Target, a DUF3848 domain-containing protein from Eubacteriales: MTKQQMKVVAQAEHEMFCLRDLLEGSVPAKVMNRAYEYVIKQDLLSVLRETPLTHQQLSVLTPQRRPLDFLYRLWLKTEYSHIDALRSAVRRETRRIYLKRQTEAFRKEHPMG

Starting binder, an antibody Fv: VH: QVQLQESGAELVRPGASVKLSCKASGYIFTSDYVNWVKQRPGQGLEWIGNINPRSGKTNYNQKFKDKATLTVDKSSNTAYIQLSSPTSEDSAVYYCTRGYLLFDYWGQGTTLTVSA VL: DIQLTQSPALMSASPGEKVTMTCSASSSDGDMYWYQQKPRSSPKPWIYLDDNLISGVPARFSGSGSGTSYSLTISSMEAEDAATYYCQQLSDSSSTFGGGTKLELK

Here is the predicted structure of the unmutated complex.
């Protein structure tokens, strides 16, 4: 990791520390309302730690006192949704479980031996 | 509450490999790095290395590259440090701590004694 | 290899006194972090990237330095500031801690 990227990561880590501290001192309802923000910012921090960025890309981030919030707000403008992935998993796993149960029921009715 | 619970004190003979553990609770284990730090009495702290529990990727202090092996078990939220061929110089308190650059939570430390 | 030497190892200050402790690096111009540790407590992050205060740290604390010489300063000592302070330098290939400076209330 370059020295410039380490500085962005250090700033982001402090930002995450502040968010964690704020939420730990908050009532449960407030924590629940910001749960998505917390998870996405944690993932954005992992991205910054693990993904080499160019000097040009880092020049956008180095001025930011809150780089995770900056990236989070850009993320909210995307149209990405993981609902399709969840839909697929629900359909696949419930069908798999149902078929497994039908096979087991058939084996009990037709024991080998 | 975030906790890093380290294993109990260990007494080992020189050359007998030893494995220390650090069990994490109160946060998503795969969301942050675990580091190991060595402290001998009257001396400063030495960073040994870290591990990303999500990927298993490690970074080591060059001094400890041939001495320490860091692993994780995601199913038990536990990080490990294994010390190869221990000598009396490996006698120390070993801390685990959470973070990558900023270390925000620390375990209580495990005392390792390597007896002659 | 980076080696950090903290000075002094032990110091005392009366309430209201200015306190300065130092951290000397053997080489390199890595970024400097500072941690505060009180008895029976885990270290707490205190200063990051040489001179930035961690959120919640009192404004009487400051960090300074570059290259091989770094300092933590308390502009006016308070009783709660009695603790051990550790410096840490981060670089591409290593992380190094100092031996600590124990600050006692006189």
């Amino acid at each position: 990791m370059t020295k410039q990227q380490m500085k962005v990561v250090a700033q982001a880590e402090h930002e995450m520390f502040c968010l964690r501290d704020l939420l730990e001192g908050s009532v449960p309802a407030k924590v629940m309302n910001r749960a998505y923000e917390y998870v996405i910012k944690q993932d954005l921090l992992s991205v910054l730690r693990e993904t080499p960025l160019t000097h040009q890309q880092l020049s956008v981030l180095t001025p930011q006192r809150r780089p995770l919030d900056f990236l989070y707000r850009l993320w909210l403008k995307t149209e990405y949704s993981h609902i399709d992935a969840l839909r697929s998993a629900v359909r696949r796993e419930t069908r798999r479980i149902y078929l497994k149960r039908q096979t087991e029921a058939f084996r009990k009715e037709h024991p080998m031996g | 509450q975030v906790q890093l619970q380290e294993s109990g004190a260990e007494l080992v003979r020189p050359g007998a490999s030893v494995k220390l553990s650090c069990k994490a609770s109160g946060y998503i284990f795969t969301s942050d790095y675990v580091n190991w730090v060595k402290q001998r009495p009257g001396q400063g702290l030495e960073w040994i290395g870290n591990i990303n529990p999500r990927s298993g990727k490690t970074n080591y202090n060059q001094k400890f590259k041939d001495k320490a092996t860091l692993t994780v078990d995601k199913s038990s939220n536990t990080a490990y440090i294994q010390l190869s061929s221990p000598t009396s110089e490996d006698s120390a308190v070993y801390y685990c701590t959470r973070g990558y650059l900023l270390f925000d939570y620390w375990g209580q430390g495990t005392t390792l004694t390597v007896s002659a | 290899d980076i080696q950090l030497t903290q000075s002094p190892a032990l110091m005392s200050a009366s309430p209201g006194e200015k306190v300065t402790m130092t951290c000397s690096a053997s080489s390199s111009d890595g970024d400097m972090y500072w941690y505060q540790q009180k008895p029976r407590s885990s270290p707490k992050p205190w200063i990051y990237l040489d001179d930035n205060l961690i959120s919640g740290v009192p404004a009487r604390f400051s960090g300074s330095g570059s290259g091989t010489s770094y300092s933590l300063t308390i502009s006016s000592m308070e009783a709660e500031d009695a603790a051990t302070y550790y410096c840490q330098q981060l670089s591409d290939s290593s992380s190094t801690f100092g031996g600590g400076t124990k600050l006692e209330l006189k």

The site is mostly helical. It runs along the target's N-terminal stretch, from Met1 to about Arg20, and takes in a second patch around Gln42, Arg49 and Glu50. Antibody residues carry H: or L: for the heavy or light chain and are numbered sequentially along each chain, while residues without a prefix are the target's. All structures and binding effects here are computed, and none has been measured. Each design is built on the best one so far, the working design, and compared with it.

The first design is H:R98D + L:L53H. H:Arg98, in CDR-H3, rests against Arg20 despite their shared positive charge, and L:Leu53 in CDR-L2 grazes His14. Our calculations indicate that the pair strongly disfavors complex formation, leaving no reliable pose. An acid facing Arg20 looks attractive, but the arginine may have a structural role, or the histidine may be the problem.

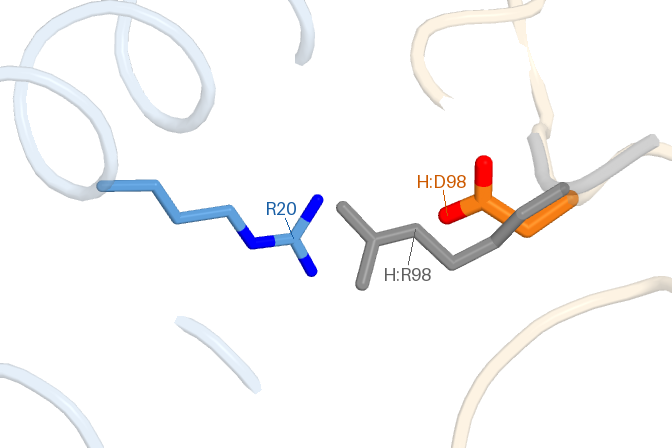
H:R98D beside Arg20, with the variant laid onto the earlier pose, the old side chain gray, the new one orange and target residues blue. These views use one predicted model apiece and draw its polar contacts as dashes; the text counts only contacts that most of the models share.

H:R98L + L:Y48H changes the same arginine along with a framework tyrosine that lies against Gln11 and His14 and hydrogen-bonds to both. Predicted binding, given these mutations, drops sharply. Again the antibody cannot be placed with confidence. Histidine may be too short to stand in for tyrosine, though the two effects cannot be separated.

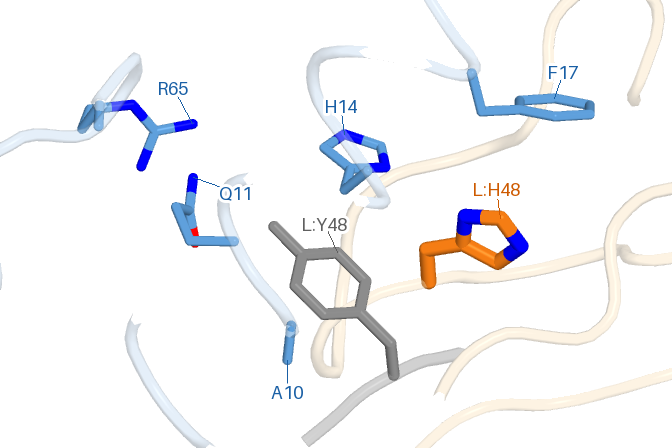
L:Y48H with Ala10, Gln11, His14, Phe17 and Arg65.

H:R54Q replaces a CDR-H2 arginine that forms a salt bridge with Glu50. As far as predicted binding goes, the mutation is neutral. Glutamine finds no lasting partner, and the packing of H:Ser31 on Gln42 and H:Tyr33 on Arg49 also disappears. The bridge seems dispensable, perhaps because water competes for such charges.

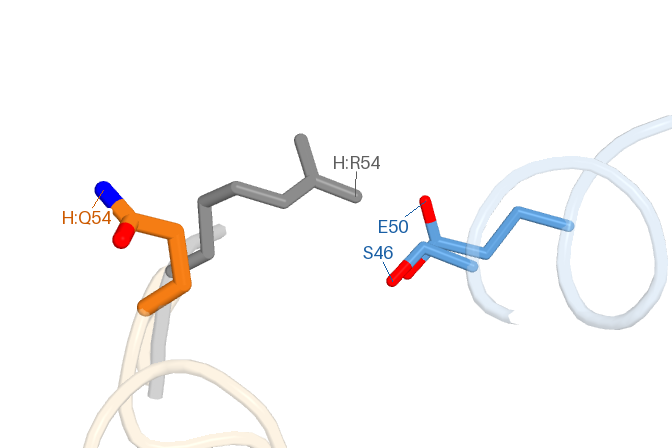
H:R54Q with Ser46 and Glu50.

Next is H:Y100L, at a CDR-H3 tyrosine that leans on Met1 and Arg49. Here the prediction is that binding improves. Leucine keeps the Arg49 contact and gains a backbone hydrogen bond to Glu13. H:Leu101 stops packing on Glu13, but H:Leu102 now meets His14, L:Tyr33 meets Ala10, and L:Asn52 hydrogen-bonds to Arg65. The smaller side chain probably lets the loop settle against the helix. This becomes the working design.

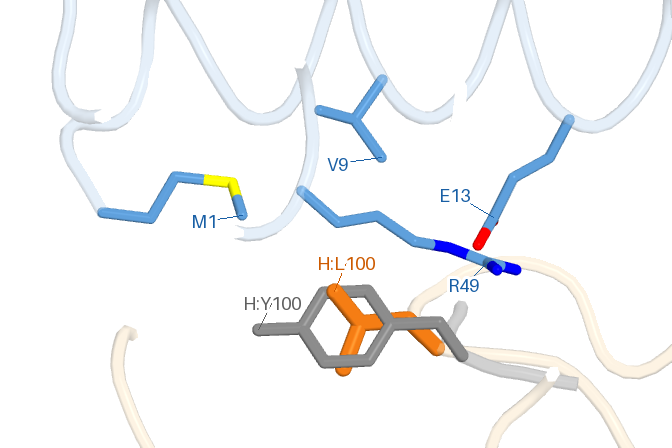
H:Y100L with Met1, Val9, Glu13 and Arg49.

H:S31L + H:Y33N + L:D92Y alters two CDR-H1 positions and one in CDR-L3. H:Ser31 touches Gln42 and bonds to Arg49 through its backbone, H:Tyr33 lies against Arg49, and L:Asp92 skims Met1. The calculations find the set neutral toward complex formation. Leucine preserves both serine contacts, asparagine loses Arg49, and the new tyrosine packs on Met1, so a gain may offset a loss.

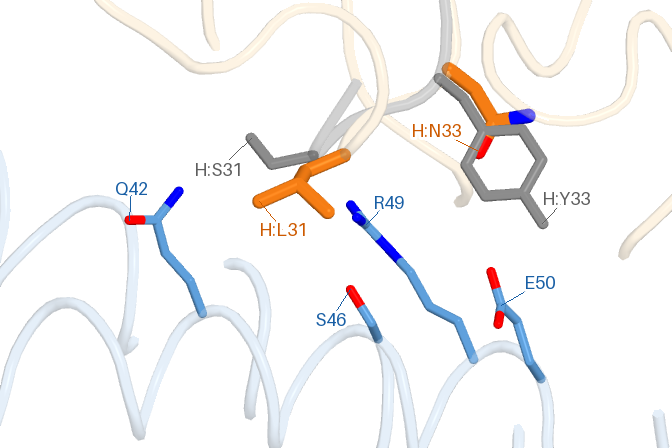
H:S31L + H:Y33N with Gln42, Ser46, Arg49 and Glu50.

In H:Y105M + L:D29E + L:Y48D, the outgoing residues are a CDR-H3 tyrosine against Phe17 and Arg20, a CDR-L1 aspartate whose backbone bonds to Lys3, and the tyrosine at Gln11 and His14. With these mutations, modelled binding falls steeply. No dependable pose emerges, and this design alone cannot show which change is responsible.

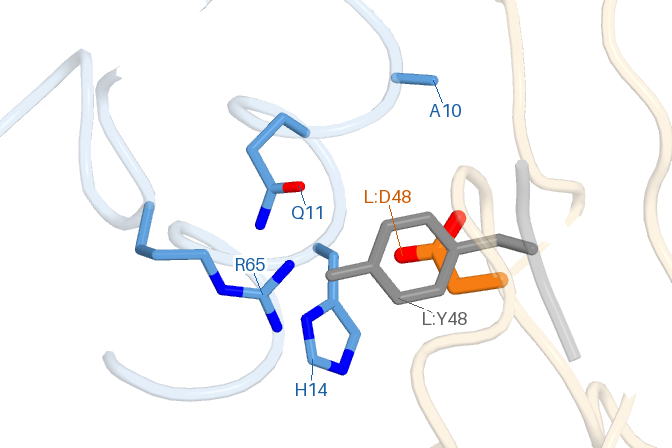
L:Y48D with Ala10, Gln11, His14 and Arg65, the variant laid onto the earlier pose.

L:S28P + L:Y33R + L:L49W reworks CDR-L1 and CDR-L2, where L:Ser28 brushes Lys3, L:Tyr33 sits on Ala10, and L:Leu49 covers Lys7 and Ala10. For predicted binding, the combination is detrimental. Proline and arginine make no stable contact, and tryptophan lies against Gln11 and His14 instead. H:Leu100 loses its bond to Glu13, and H:Leu102 its packing on Glu13 and His14. Disturbing the snug fit around Ala10 plausibly displaces CDR-H3 too.

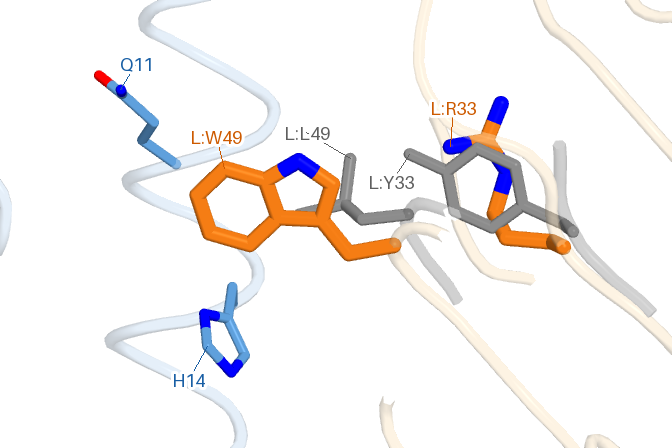
L:L49W + L:Y33R with Gln11 and His14, the old binder laid onto the new pose.

Then comes H:N52D, at a CDR-H2 asparagine hydrogen-bonded to Glu50. In the model, binding holds. The aspartate puts one negative charge near another, while elsewhere the backbone of L:Ser28 picks up Lys3. As with H:R54Q, the Glu50 region appears forgiving.

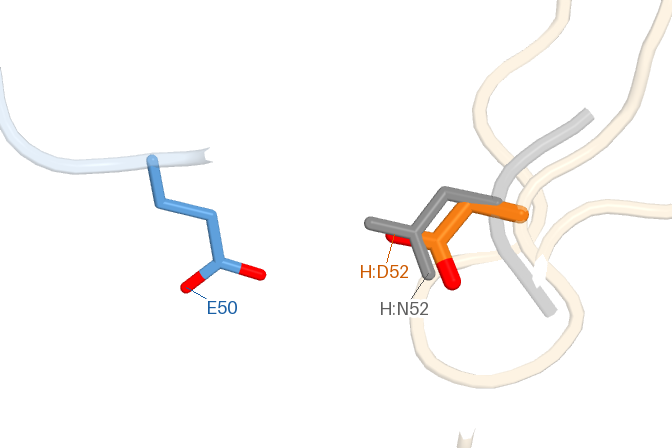
H:N52D beside Glu50.

L:S28Y puts a large ring in place of the serine that only just reaches Lys3. We calculate no real effect on complex formation. The tyrosine makes no persistent contact, so its extra surface probably goes unused.

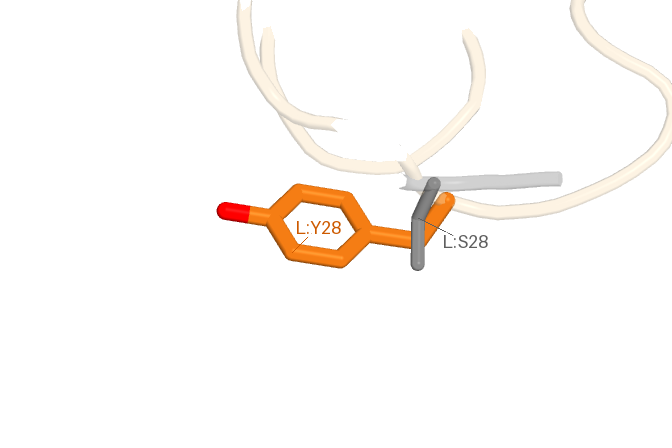
L:S28Y, with no target residue close enough to draw.

L:Y48D now appears alone, removing the ring and hydroxyl that engage Gln11 and His14. Expected binding, given this mutation, plummets. The model finds no convincing pose, so this change would have been enough to sink the earlier triple containing it. A short, charged aspartate presumably replaces neither the tyrosine's reach nor its flat packing surface.

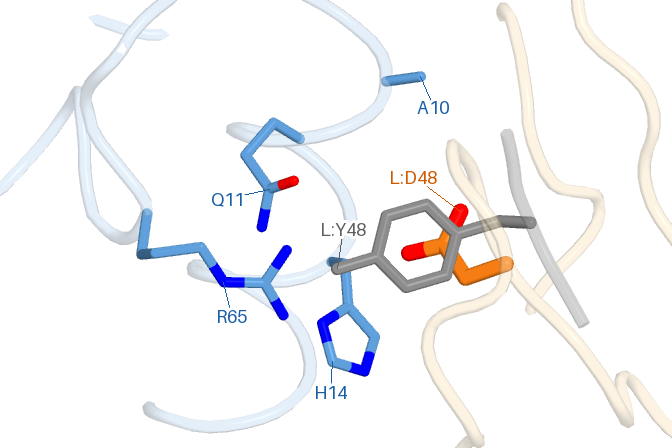
L:Y48D with Ala10, Gln11, His14 and Arg65, the variant superposed on the earlier pose.

H:Y105H puts a smaller ring where tyrosine rests on Phe17 and Arg20. In terms of computed binding, the swap is neutral. Histidine has no consistent contact with the target, while H:Asp32 gains a salt bridge to Arg20, which may make up the difference.

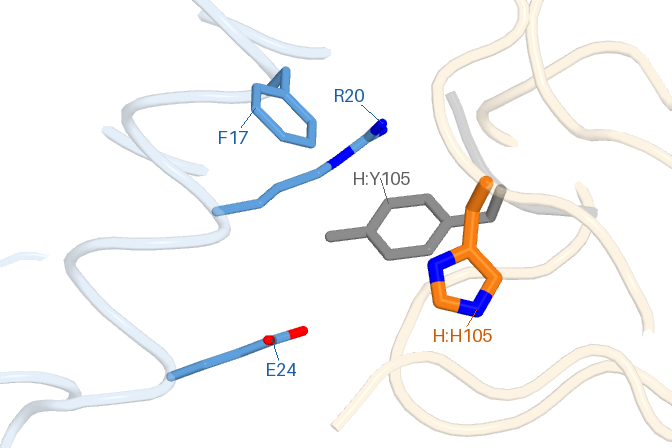
H:Y105H with Phe17, Arg20 and Glu24.

H:G99N adds a side chain to a CDR-H3 glycine that lightly touches Glu13 and Arg49. The predicted consequence is that binding worsens greatly. No trustworthy pose remains. There may be no room for a side chain here, or the loop may need a backbone shape that only glycine adopts easily.

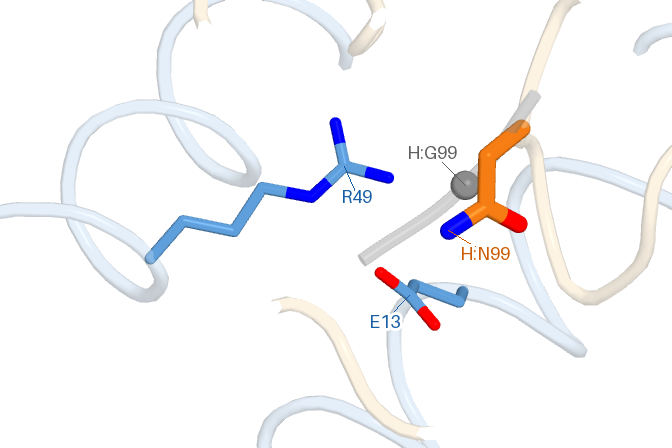
H:G99N with Glu13 and Arg49.

H:G99Y + L:Y48Q changes both that glycine and the tyrosine against Gln11 and His14. The calculations show complex formation to be heavily disfavored, with no well-defined pose. Either mutation could be responsible, since each position has already proved sensitive on its own.

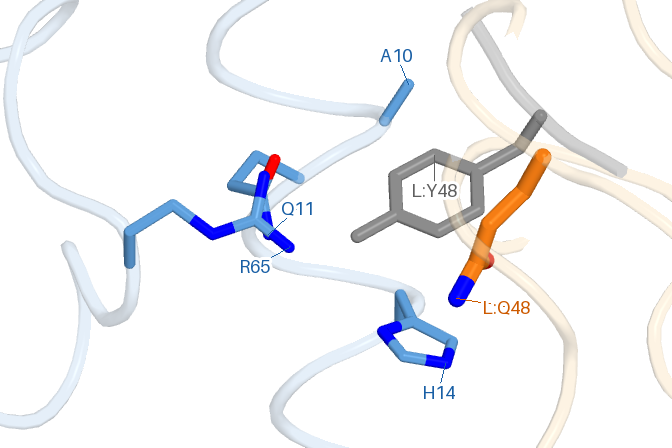
L:Y48Q with Ala10, Gln11, His14 and Arg65, the variant laid onto the earlier pose.

L:Y33S + L:N52F replaces the tyrosine on Ala10 and the CDR-L2 asparagine bonded to Arg65. Predicted binding drops with this pair. Serine loses touch with the target, and phenylalanine packs on His14. The contacts at Glu13 reshuffle: L:Tyr48 and H:Leu101 gain interactions there, while H:Leu100 and H:Leu102 each lose one. H:Leu101 also leaves Met6, so a shifted CDR-H3 may again be the cost.

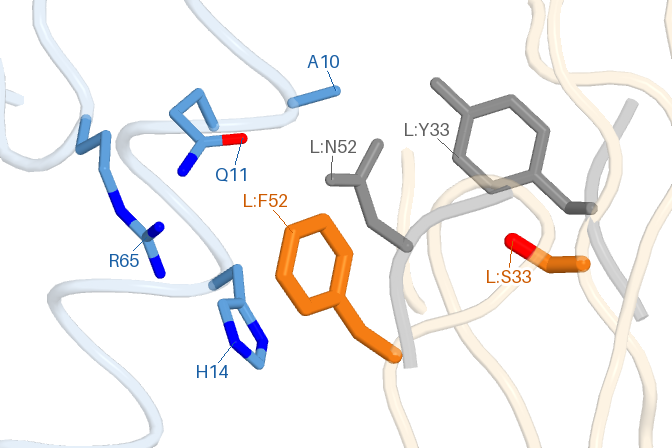
L:N52F + L:Y33S with Ala10, Gln11, His14 and Arg65.

L:G30Q lengthens a CDR-L1 glycine at the fringe of Lys3. Where modelled binding is concerned, the mutation is neutral. Glutamine also only grazes Lys3. Unlike H:Gly99, this glycine seems to have room to spare.

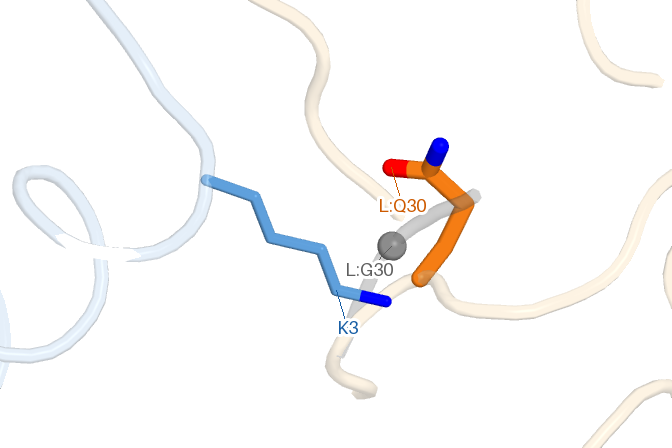
L:G30Q beside Lys3.

Next is H:L101R + L:Y33D + L:S55I. H:Leu101 covers Met6, Val9 and Ala10 and bonds to Glu13 through its backbone, L:Tyr33 touches Ala10, and the backbone of L:Ser55 bonds to His14. The prediction is that binding holds. Both backbone bonds survive, but arginine packs only on Ala10 and aspartate makes no regular contact. Isoleucine adds packing on Phe17 and Cys18, and H:Leu100 and L:Leu90 take over Met6, which may compensate.

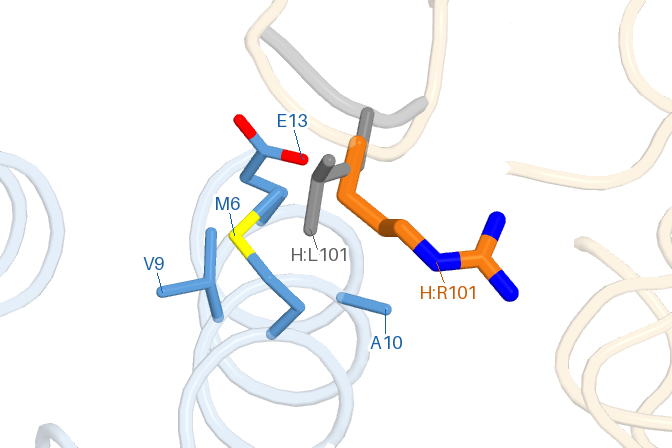
H:L101R with Met6, Val9, Ala10 and Glu13.

H:I28T + H:D104N changes a CDR-H1 isoleucine with no firm target contact and a CDR-H3 aspartate lying against Phe17. Our calculations indicate that the pair favors complex formation. Threonine just reaches Gln42, asparagine stays on Phe17, and H:Leu102 stops packing on Glu13. These small shifts do not explain the gain. A neutral amide may sit better near Phe17 and the acidic Glu13, but neither mutation is tested alone. Both join the working design.

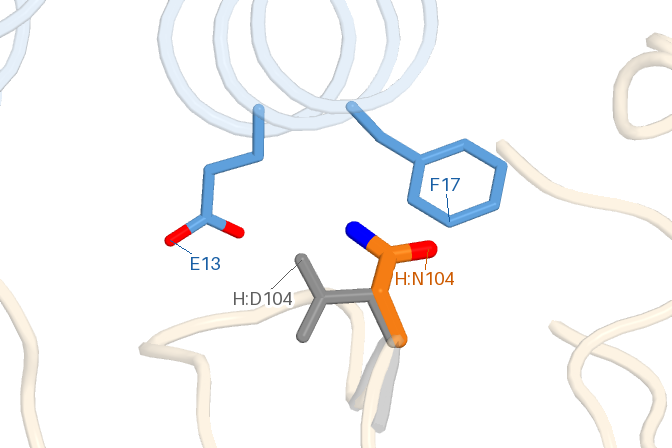
H:D104N with Glu13 and Phe17.

L:G30N + L:D31F + L:D92E acts near the target's N-terminus. L:Gly30 brushes Lys3, L:Asp31 rests on Lys7, and L:Asp92 now hydrogen-bonds to the backbone of Met1. Computed binding, given these mutations, rises. Asparagine grazes Lys3 and Met6, phenylalanine packs on both lysines, and glutamate keeps the Met1 bond while adding packing. L:Leu49 gains Gln11, though L:Asp29 loses its bond to Lys3. Lysine has a long hydrocarbon stem that a ring can cover, so broader packing is a plausible reason, although the credit belongs to the set. All three are kept.

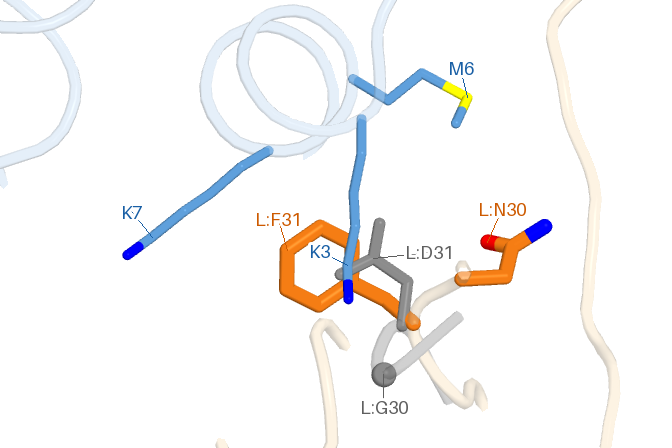
L:D31F + L:G30N with Lys3, Met6 and Lys7.

That makes the best design overall H:I28T + H:Y100L + H:D104N + L:G30N + L:D31F + L:D92E. It has a confidently modelled interface and is predicted to bind far better than the starting antibody.

Its sequence: VH: QVQLQESGAELVRPGASVKLSCKASGYTFTSDYVNWVKQRPGQGLEWIGNINPRSGKTNYNQKFKDKATLTVDKSSNTAYIQLSSPTSEDSAVYYCTRGLLLFNYWGQGTTLTVSA VL: DIQLTQSPALMSASPGEKVTMTCSASSSDNFMYWYQQKPRSSPKPWIYLDDNLISGVPARFSGSGSGTSYSLTISSMEAEDAATYYCQQLSESSSTFGGGTKLELK

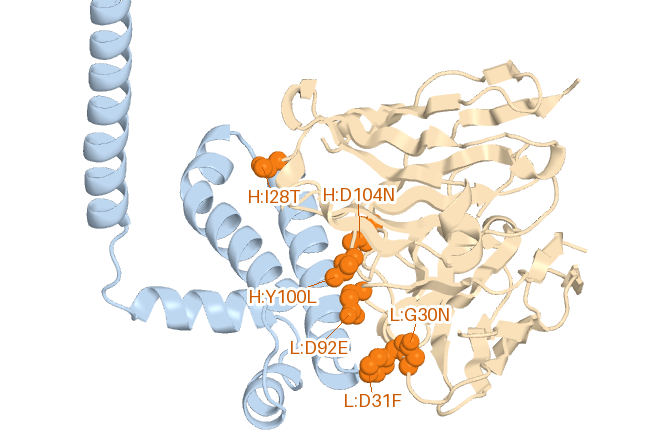
The final complex, with the target pale blue, the binder pale orange and side chains that differ from the start as orange spheres.

What the predictions favor for this target is a close fit along its N-terminal helix. CDR-H3 carries the center, with glycine at H:99, leucine in preference to tyrosine at H:100, and the backbones of H:Leu100, H:Leu101 and H:Leu102 all hydrogen-bonded to Glu13. Their side chains cover Arg49, Met6, Val9, Ala10 and His14. The light chain supplies tyrosine at L:48 to pack on and bond to Gln11 and His14, with L:Leu49 and L:Tyr33 over Ala10.

Around this core, the predictions lean toward a neutral amide at H:104 beside Phe17, an aromatic at L:31 across Lys3 and Lys7, and glutamate at L:92 reaching Met1, although each arrived with other mutations. The positions facing Glu50 tolerate the changes tried, as do L:28 and L:30 near Lys3, where a larger side chain alone brings no predicted gain.

The changes to avoid are replacing L:Tyr48, adding a side chain at H:99, and light-chain combinations that pull H:Leu100 away from Glu13. H:Arg98 is also safest left alone despite its like-charged neighbor Arg20, since both designs that replace it fare far worse in the model, though each carries a second mutation.